# Tuning a minibinder against a Helicobacter YlxR domain, round by round

The target is a YlxR domain-containing protein from Helicobacter, and the sequence used here may represent just one domain of it.

Target sequence: MSKVTRYYATKSVRMCVACRQRDLQKNLIRFKVLESALQLYDGSGRSFYVCYMCLPQRKTQQIIKRIVKKAENLQEQIEEIAQICQK

The site combines strand residues Ile29 and Phe31, a loop running from Leu38 to Gly43, and a helical stretch carrying Tyr52, Met53 and Leu55, followed by Pro56. The binder is a 71-residue miniprotein that meets this surface with two helices.

Starting binder: PPYVSDDILDQLEQVIDRAIEYKRSGSRKAQRISRILLRIARRRAERHRGARGPGAPRLRRLERAIDRLEQ

Backbone model:
Amino acid sequence: MSKVTRYYATKSVRMCVACRQRDLQKNLIRFKVLESALQLYDGSGRSFYVCYMCLPQRKTQQIIKRIVKKAENLQEQIEEIAQICQK
Amino acid sequence: PPYVSDDILDQLEQVIDRAIEYKRSGSRKAQRISRILLRIARRRAERHRGARGPGAPRLRRLERAIDRLEQ
Repeated sequence: MSKVTRYYATKSVRMCVACRQRDLQKNLIRFKVLESALQLYDGSGRSFYVCYMCLPQRKTQQIIKRIVKKAENLQEQIEEIAQICQK
Repeated sequence: PPYVSDDILDQLEQVIDRAIEYKRSGSRKAQRISRILLRIARRRAERHRGARGPGAPRLRRLERAIDRLEQ
């Protein structure tokens, strides 16, 4: 019986851009690809996903910076996250 | 913007729920993740401050949840 496999096939599975592991969409944080800021997905447009364990990592911050380039306040958001990740 | 969509509210709620889970786990790493998640949720909610319409009561409840968690 493959109901469990079929169930996962009909659920949205996405990949974390940082660690590249797959998980259900609901288990990942979803960001909008936007020029102006890093923000949570708002229902339209291109998006990317990050798993919660990768969120504080320096590697993840670098990847997000490449995706959300030219955001006016991105530097401020990255600095805030970096401060939280430090001791 | 005068209205806030259900998609935004669902994403906010997901982030807040996960922040609760990490805060309750107690480890130093988990506490750090929780703080990052709450900051992200706070920043998003602030963009909709003063929102009106059908999503506004739910937004206010989520804002209060963020406030409690950051205390």

Every structure and outcome below is a computational prediction rather than a measurement. Each round mutates the baseline, meaning the best design so far, and is judged against it.

## Round 1: Q11Y, R18P and I36V

In binder helix 1, Gln11 grazes the target's Arg30, Leu40 and Tyr41, while Arg18 rests on its Tyr52. Ile36, in helix 2, meets target Leu55, Pro56, Ile84 and Cys85.

The triple mutant ranks far lower and has no reliable pose. Proline lacks the backbone hydrogen-bond donor a helix needs, making R18P a likely culprit, though the three effects cannot be separated.

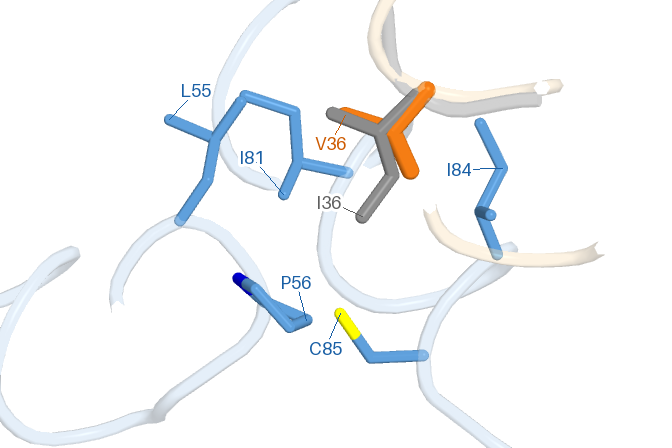
I36V overlaid on the baseline pose, with the old side chain in gray, the new one in orange, and target Leu55, Pro56, Ile84 and Cys85 in blue. In every panel, a dashed line is a polar contact in that particular model; a bond that most other predictions lack is treated as absent in the text.

## Round 2: V15A

Val15, in binder helix 1, sits against the target's Ile29 and Leu40. With alanine there, computed binding goes down and the binder's placement becomes uncertain. A lone methyl group is probably too short to reach both hydrophobic partners.

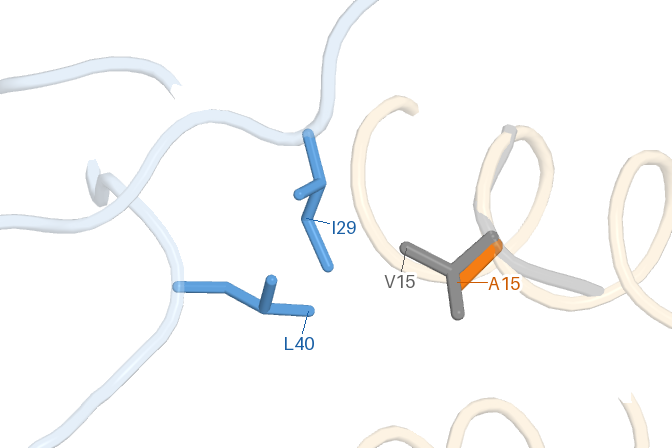
V15A overlaid on the baseline pose, beside target Ile29 and Leu40.

## Round 3: S5A

The binder's Ser5 lies in the loop before helix 1 and just brushes target Asp42. The mutation is predicted to weaken binding, and no dependable pose emerges. Such a faint contact explains little, although serine's hydroxyl may help cap the start of the helix.

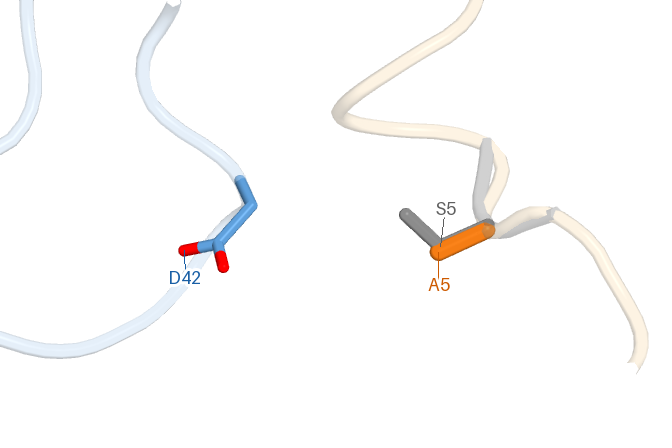
S5A superimposed on the baseline pose, next to target Asp42.

## Round 4: R18V, K29Q and R35M

Binder Arg18 leans on target Tyr52. In helix 2, Lys29 contacts target Met53, and Arg35 skims target Ile84.

The modelled interface deteriorates, leaving no trustworthy pose. Valine may be too short to cover the tyrosine ring, but the variant also sheds three positive charges, so the cause remains open.

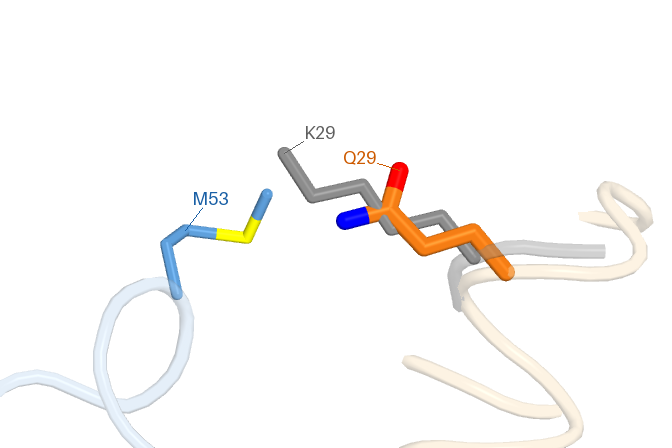
K29Q overlaid on the baseline pose, near target Met53.

## Round 5: I40V and R47N

Further along binder helix 2, Ile40 nestles among target Ile29, Phe31 and Leu40, and Arg47 hydrogen-bonds to target Gln39.

This pair is predicted to be deleterious, and its pose is uncertain. Both side chains get shorter, which could loosen the hydrophobic packing, put the hydrogen bond out of reach, or both.

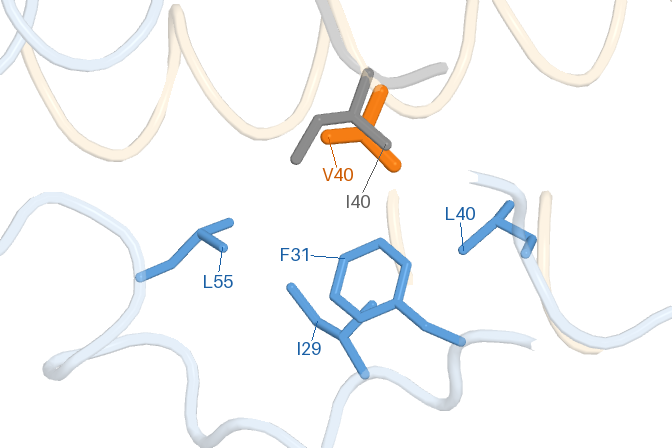
I40V among target Ile29, Phe31, Leu40 and Leu55.

## Round 6: Y22I

Tyr22, in binder helix 1, lies against target Tyr52 and Met53. The isoleucine variant ranks lower and cannot be placed reliably. A flat aromatic ring plausibly covers these two neighbours better than a short, branched side chain.

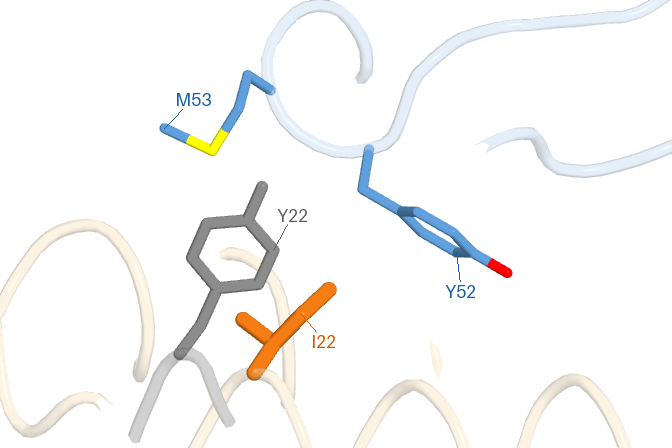
Y22I beside target Tyr52 and Met53.

## Round 7: R32L

Arg32, in binder helix 2, touches the target's Pro56 and Cys85. With leucine, the modelled interface improves greatly, and this variant becomes the baseline.

Leu32 settles against target Ile84 and Cys85. Elsewhere on the binder, Arg35 now rests on target Ile84, Ile36 reaches target Ile81, and Arg47 forms a salt bridge with target Glu35. A compact nonpolar residue seems to suit this hydrophobic patch and may help seat the rest of the helix.

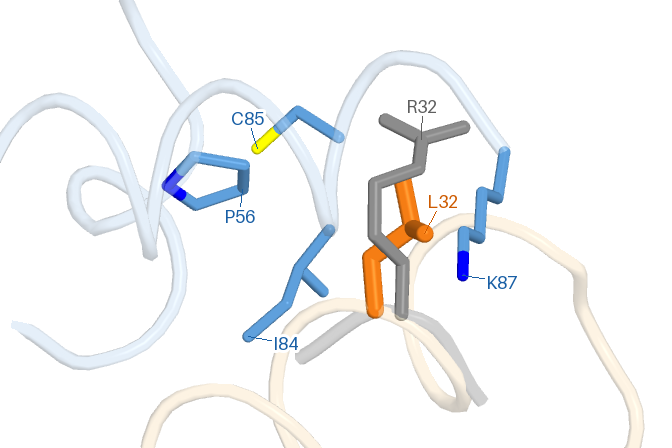
R32L with target Pro56, Ile84, Cys85 and Lys87.

## Round 8: I8A and I33V

Ile8, early in binder helix 1, contacts target Asp42, while Ile33 in helix 2 meets target Tyr52, Met53 and Pro56.

Computed binding goes down sharply, with no credible pose. Trimming both helices may remove too much packing at once, though this round cannot apportion the loss.

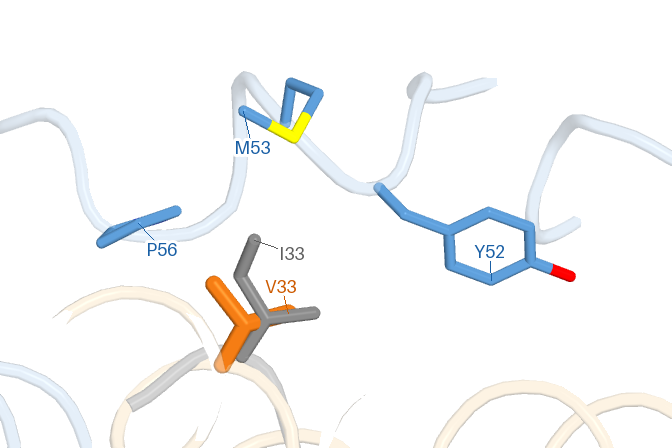
I33V superimposed on the baseline pose, facing target Tyr52, Met53 and Pro56.

## Round 9: Y22F and I36L

Binder Tyr22 covers target Tyr52 and Met53, and binder Ile36 fits among target Leu55, Pro56, Ile81 and Ile84. Together, the mutations are predicted to weaken binding.

Phe22 keeps only target Tyr52, whereas Leu36 retains its partners and adds target Cys85. The binder's Leu37 also loses target Leu55, and its Arg47 loses the salt bridge. The missing hydroxyl or the altered branching may nudge the helices out of position.

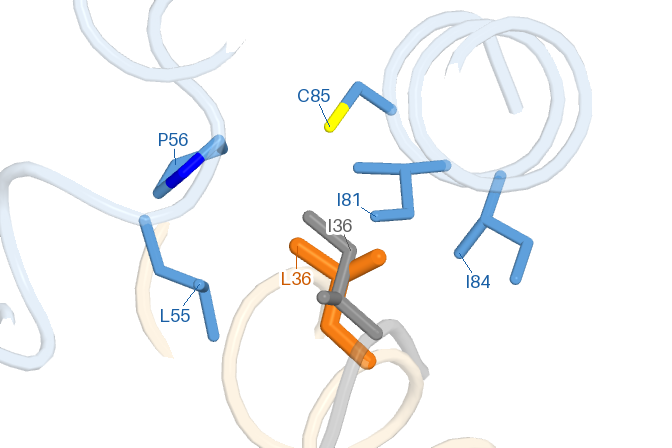
I36L surrounded by target Leu55, Pro56, Ile81, Ile84 and Cys85.

## Round 10: I8A

Here the only change is at binder Ile8, which lies against target Asp42. The variant ranks far lower and lacks a reliable pose.

I8A alone is therefore enough for a drop like that in round 8. In this baseline, the larger side chain may steady the start of helix 1 against the target loop.

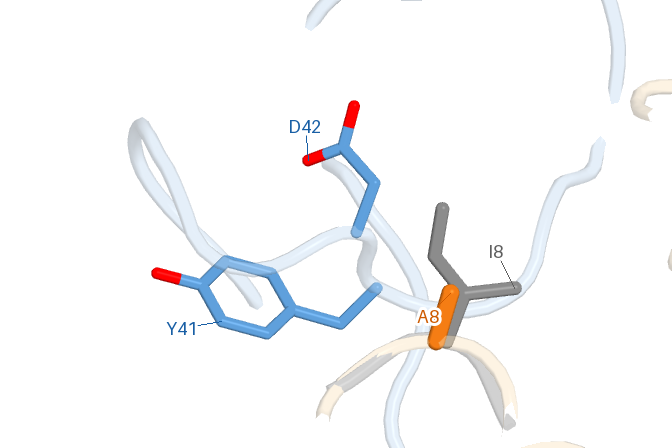
I8A overlaid on the baseline pose, beside target Tyr41 and Asp42.

## Round 11: L32Y

The binder's Leu32 sits on target Ile84 and Cys85. Tyrosine is predicted to be strongly deleterious.

Tyr32 touches target Pro56 and Cys85, and binder Arg39 shifts its packing from target Glu80 to Ile84. The bulky, rigid ring probably cannot settle where leucine does, and it ends up with the same partners as the original arginine.

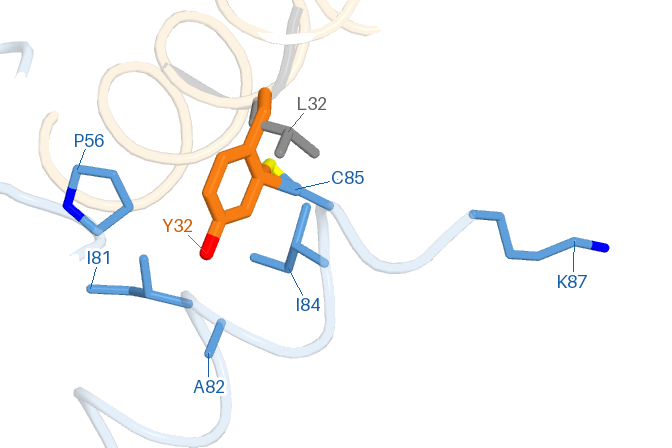
L32Y near target Pro56, Ile81, Ile84 and Cys85.

## Round 12: R35G and R47E

Binder Arg35 contacts target Ile84. Binder Arg47 makes a salt bridge with target Glu35 and a hydrogen bond with target Gln39.

The modelled interface deteriorates severely, and the pose is no longer dependable. Glycine tends to destabilize helices, and the new glutamate could repel target Glu35, so either might be responsible.

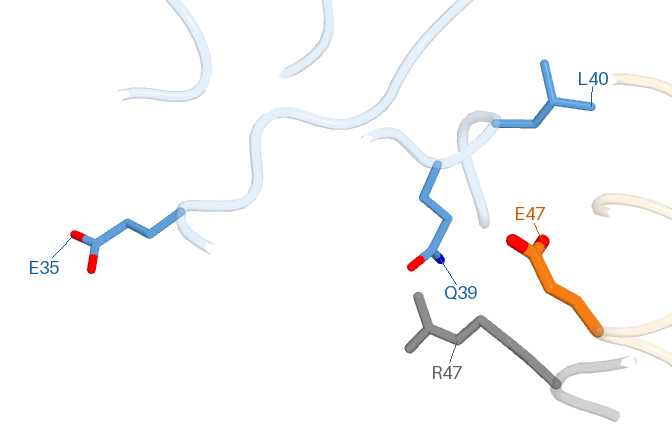
R47E with target Glu35, Gln39 and Leu40.

## Round 13: Y22F, R28K and L37F

Binder Tyr22 lies on target Tyr52 and Met53. In helix 2, Arg28 hydrogen-bonds to the backbone of target Lys87, and Leu37 presses against target Tyr52 and Leu55.

Computed binding falls steeply, without a convincing pose. Phenylalanine at position 37 may crowd the interface, although Y22F also appears in the lower-ranked variant of round 9 and neither is tested alone.

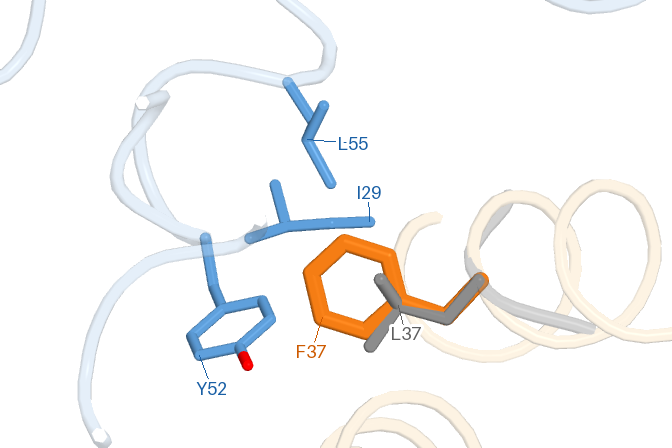
L37F superimposed on the baseline pose, among target Ile29, Tyr52 and Leu55.

## Round 14: I8N, R28W and I40Y

On the binder, Ile8 touches target Asp42, Arg28 bonds to the backbone of target Lys87, and Ile40 contacts target Ile29, Phe31 and Leu40.

The combination is predicted to weaken binding greatly, and its placement is uncertain. Tyrosine may be too large for position 40, but the other two mutations could also disrupt their contacts.

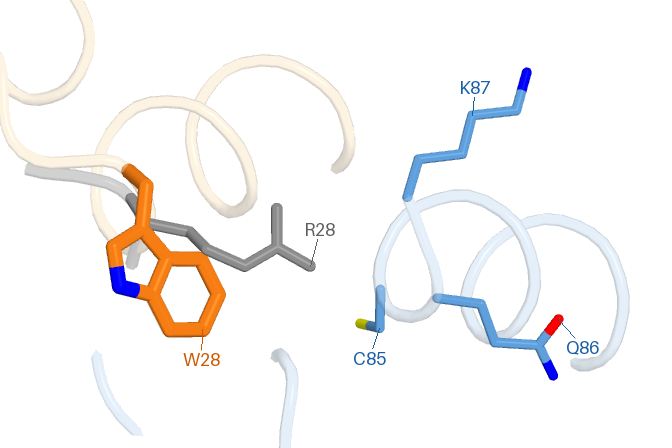
R28W overlaid on the baseline pose, near target Cys85, Gln86 and Lys87.

## Round 15: A30K and I33V

In binder helix 2, Ala30 has no consistent contact with the target, while Ile33 meets target Tyr52, Met53 and Pro56. The double mutant ranks higher, and both mutations join the baseline.

Lys30 reaches target Met53, and Val33 keeps the isoleucine's partners. Binder Arg39 gains contact with target Ile84, although binder Arg47 loses its salt bridge. Lysine's long hydrocarbon stem plausibly adds packing against the methionine, but the credit belongs to the pair.

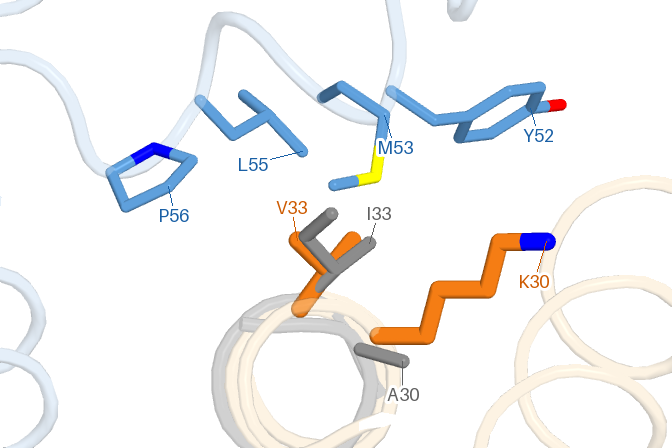
A30K and I33V with target Tyr52, Met53, Leu55 and Pro56.

## Round 16: R35V

In this baseline, binder Arg35 only grazes target Ile84 and Lys87. Valine is predicted to be roughly neutral, so the arginine stays. Val35 does lie against target Ile84, but its weaker preference for helices may offset that contact.

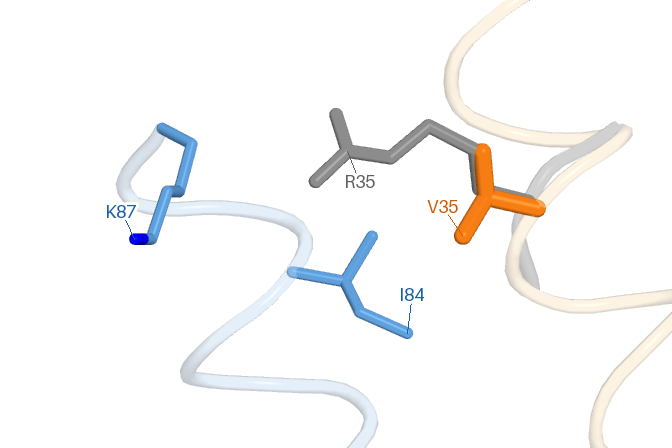
R35V beside target Ile84 and Lys87.

## Round 17: I8A, L32R and R44T

Binder Ile8 contacts target Asp42, and binder Leu32 covers target Ile84 and Cys85. Arg44, in helix 2, hydrogen-bonds to target Gln39 and to the backbone of target Leu40, which it also leans on.

The modelled interface improves, and all three mutations are kept. Ala8 still touches target Asp42, Arg32 moves to target Pro56, and Thr44 stays on target Leu40 without the hydrogen bonds. Binder Ser5 gains a hydrogen bond to the backbone of target Asp42, and binder Gln11 settles on target Tyr41. Meanwhile, binder Ile36 loses target Ile81, and binder Arg39 stops packing against target Glu80 and Ile84.

This is striking, since I8A alone ranks far lower in round 10 and L32R reverses round 7. Perhaps smaller residues at positions 8 and 44 together let the binder sit closer to the target loop and rely less on the Ile84 patch. No variant tests that idea separately.

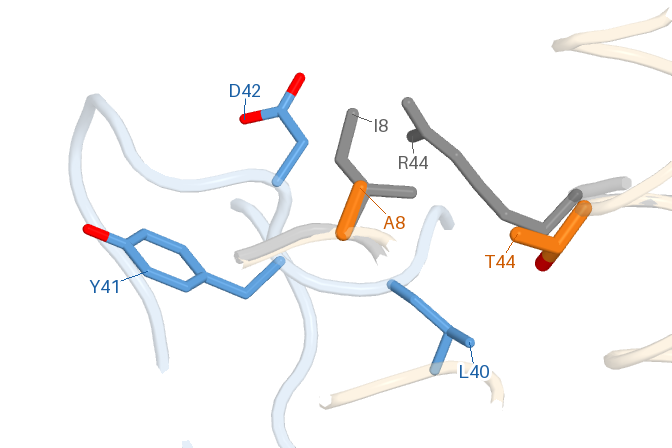
R44T and I8A, with the old binder laid onto the new pose beside target Leu40, Tyr41 and Asp42.

## The resulting design: I8A, A30K, I33V and R44T

The round 17 variant is the best overall. It ranks far higher than the start, and its interface is predicted with confidence.

Final binder: PPYVSDDALDQLEQVIDRAIEYKRSGSRKKQRVSRILLRIARRTAERHRGARGPGAPRLRRLERAIDRLEQ

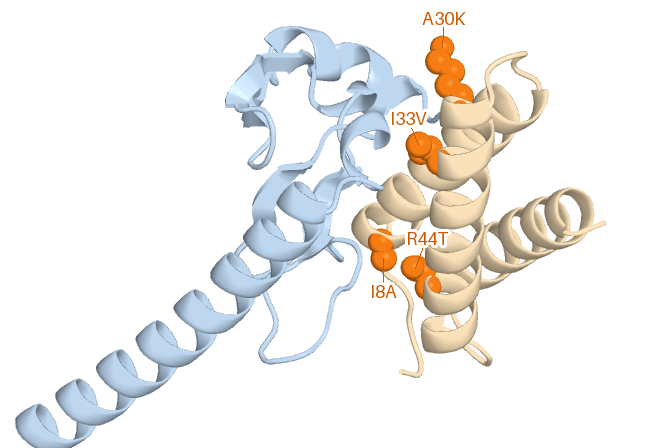
The final complex, with the target in pale blue, the binder in pale orange, and side chains that differ from the start as orange spheres.

## What this target wants from a binder

The predictions favor a core of medium-sized aliphatic side chains. Binder Val15 and Ile40 cover the target's Ile29, Phe31 and Leu40, while binder Val33, Ile36 and Leu37 cover its Tyr52, Met53, Leu55 and Pro56. Alongside them, they favor an aromatic Tyr22 and, paired with Val33, a long Lys30 reaching target Met53.

Polar residues line the rim. Binder Gln14 hydrogen-bonds to target Leu28 and Tyr52, Arg18 to target Lys26 and Asn27, Ser5 to target Asp42, and Arg47 to target Gln39.

Binder positions 8 and 32 depend on context. Single mutations favor isoleucine and leucine respectively, yet alanine and arginine appear in the top design, together with Lys30, Val33 and Thr44.

The predictions argue directly against S5A, V15A, Y22I and L32Y. More tentatively, because the evidence comes from combined mutations, they disfavor proline or glycine within the binder's helices, aromatic rings at positions 37 and 40, and a negative charge at position 47.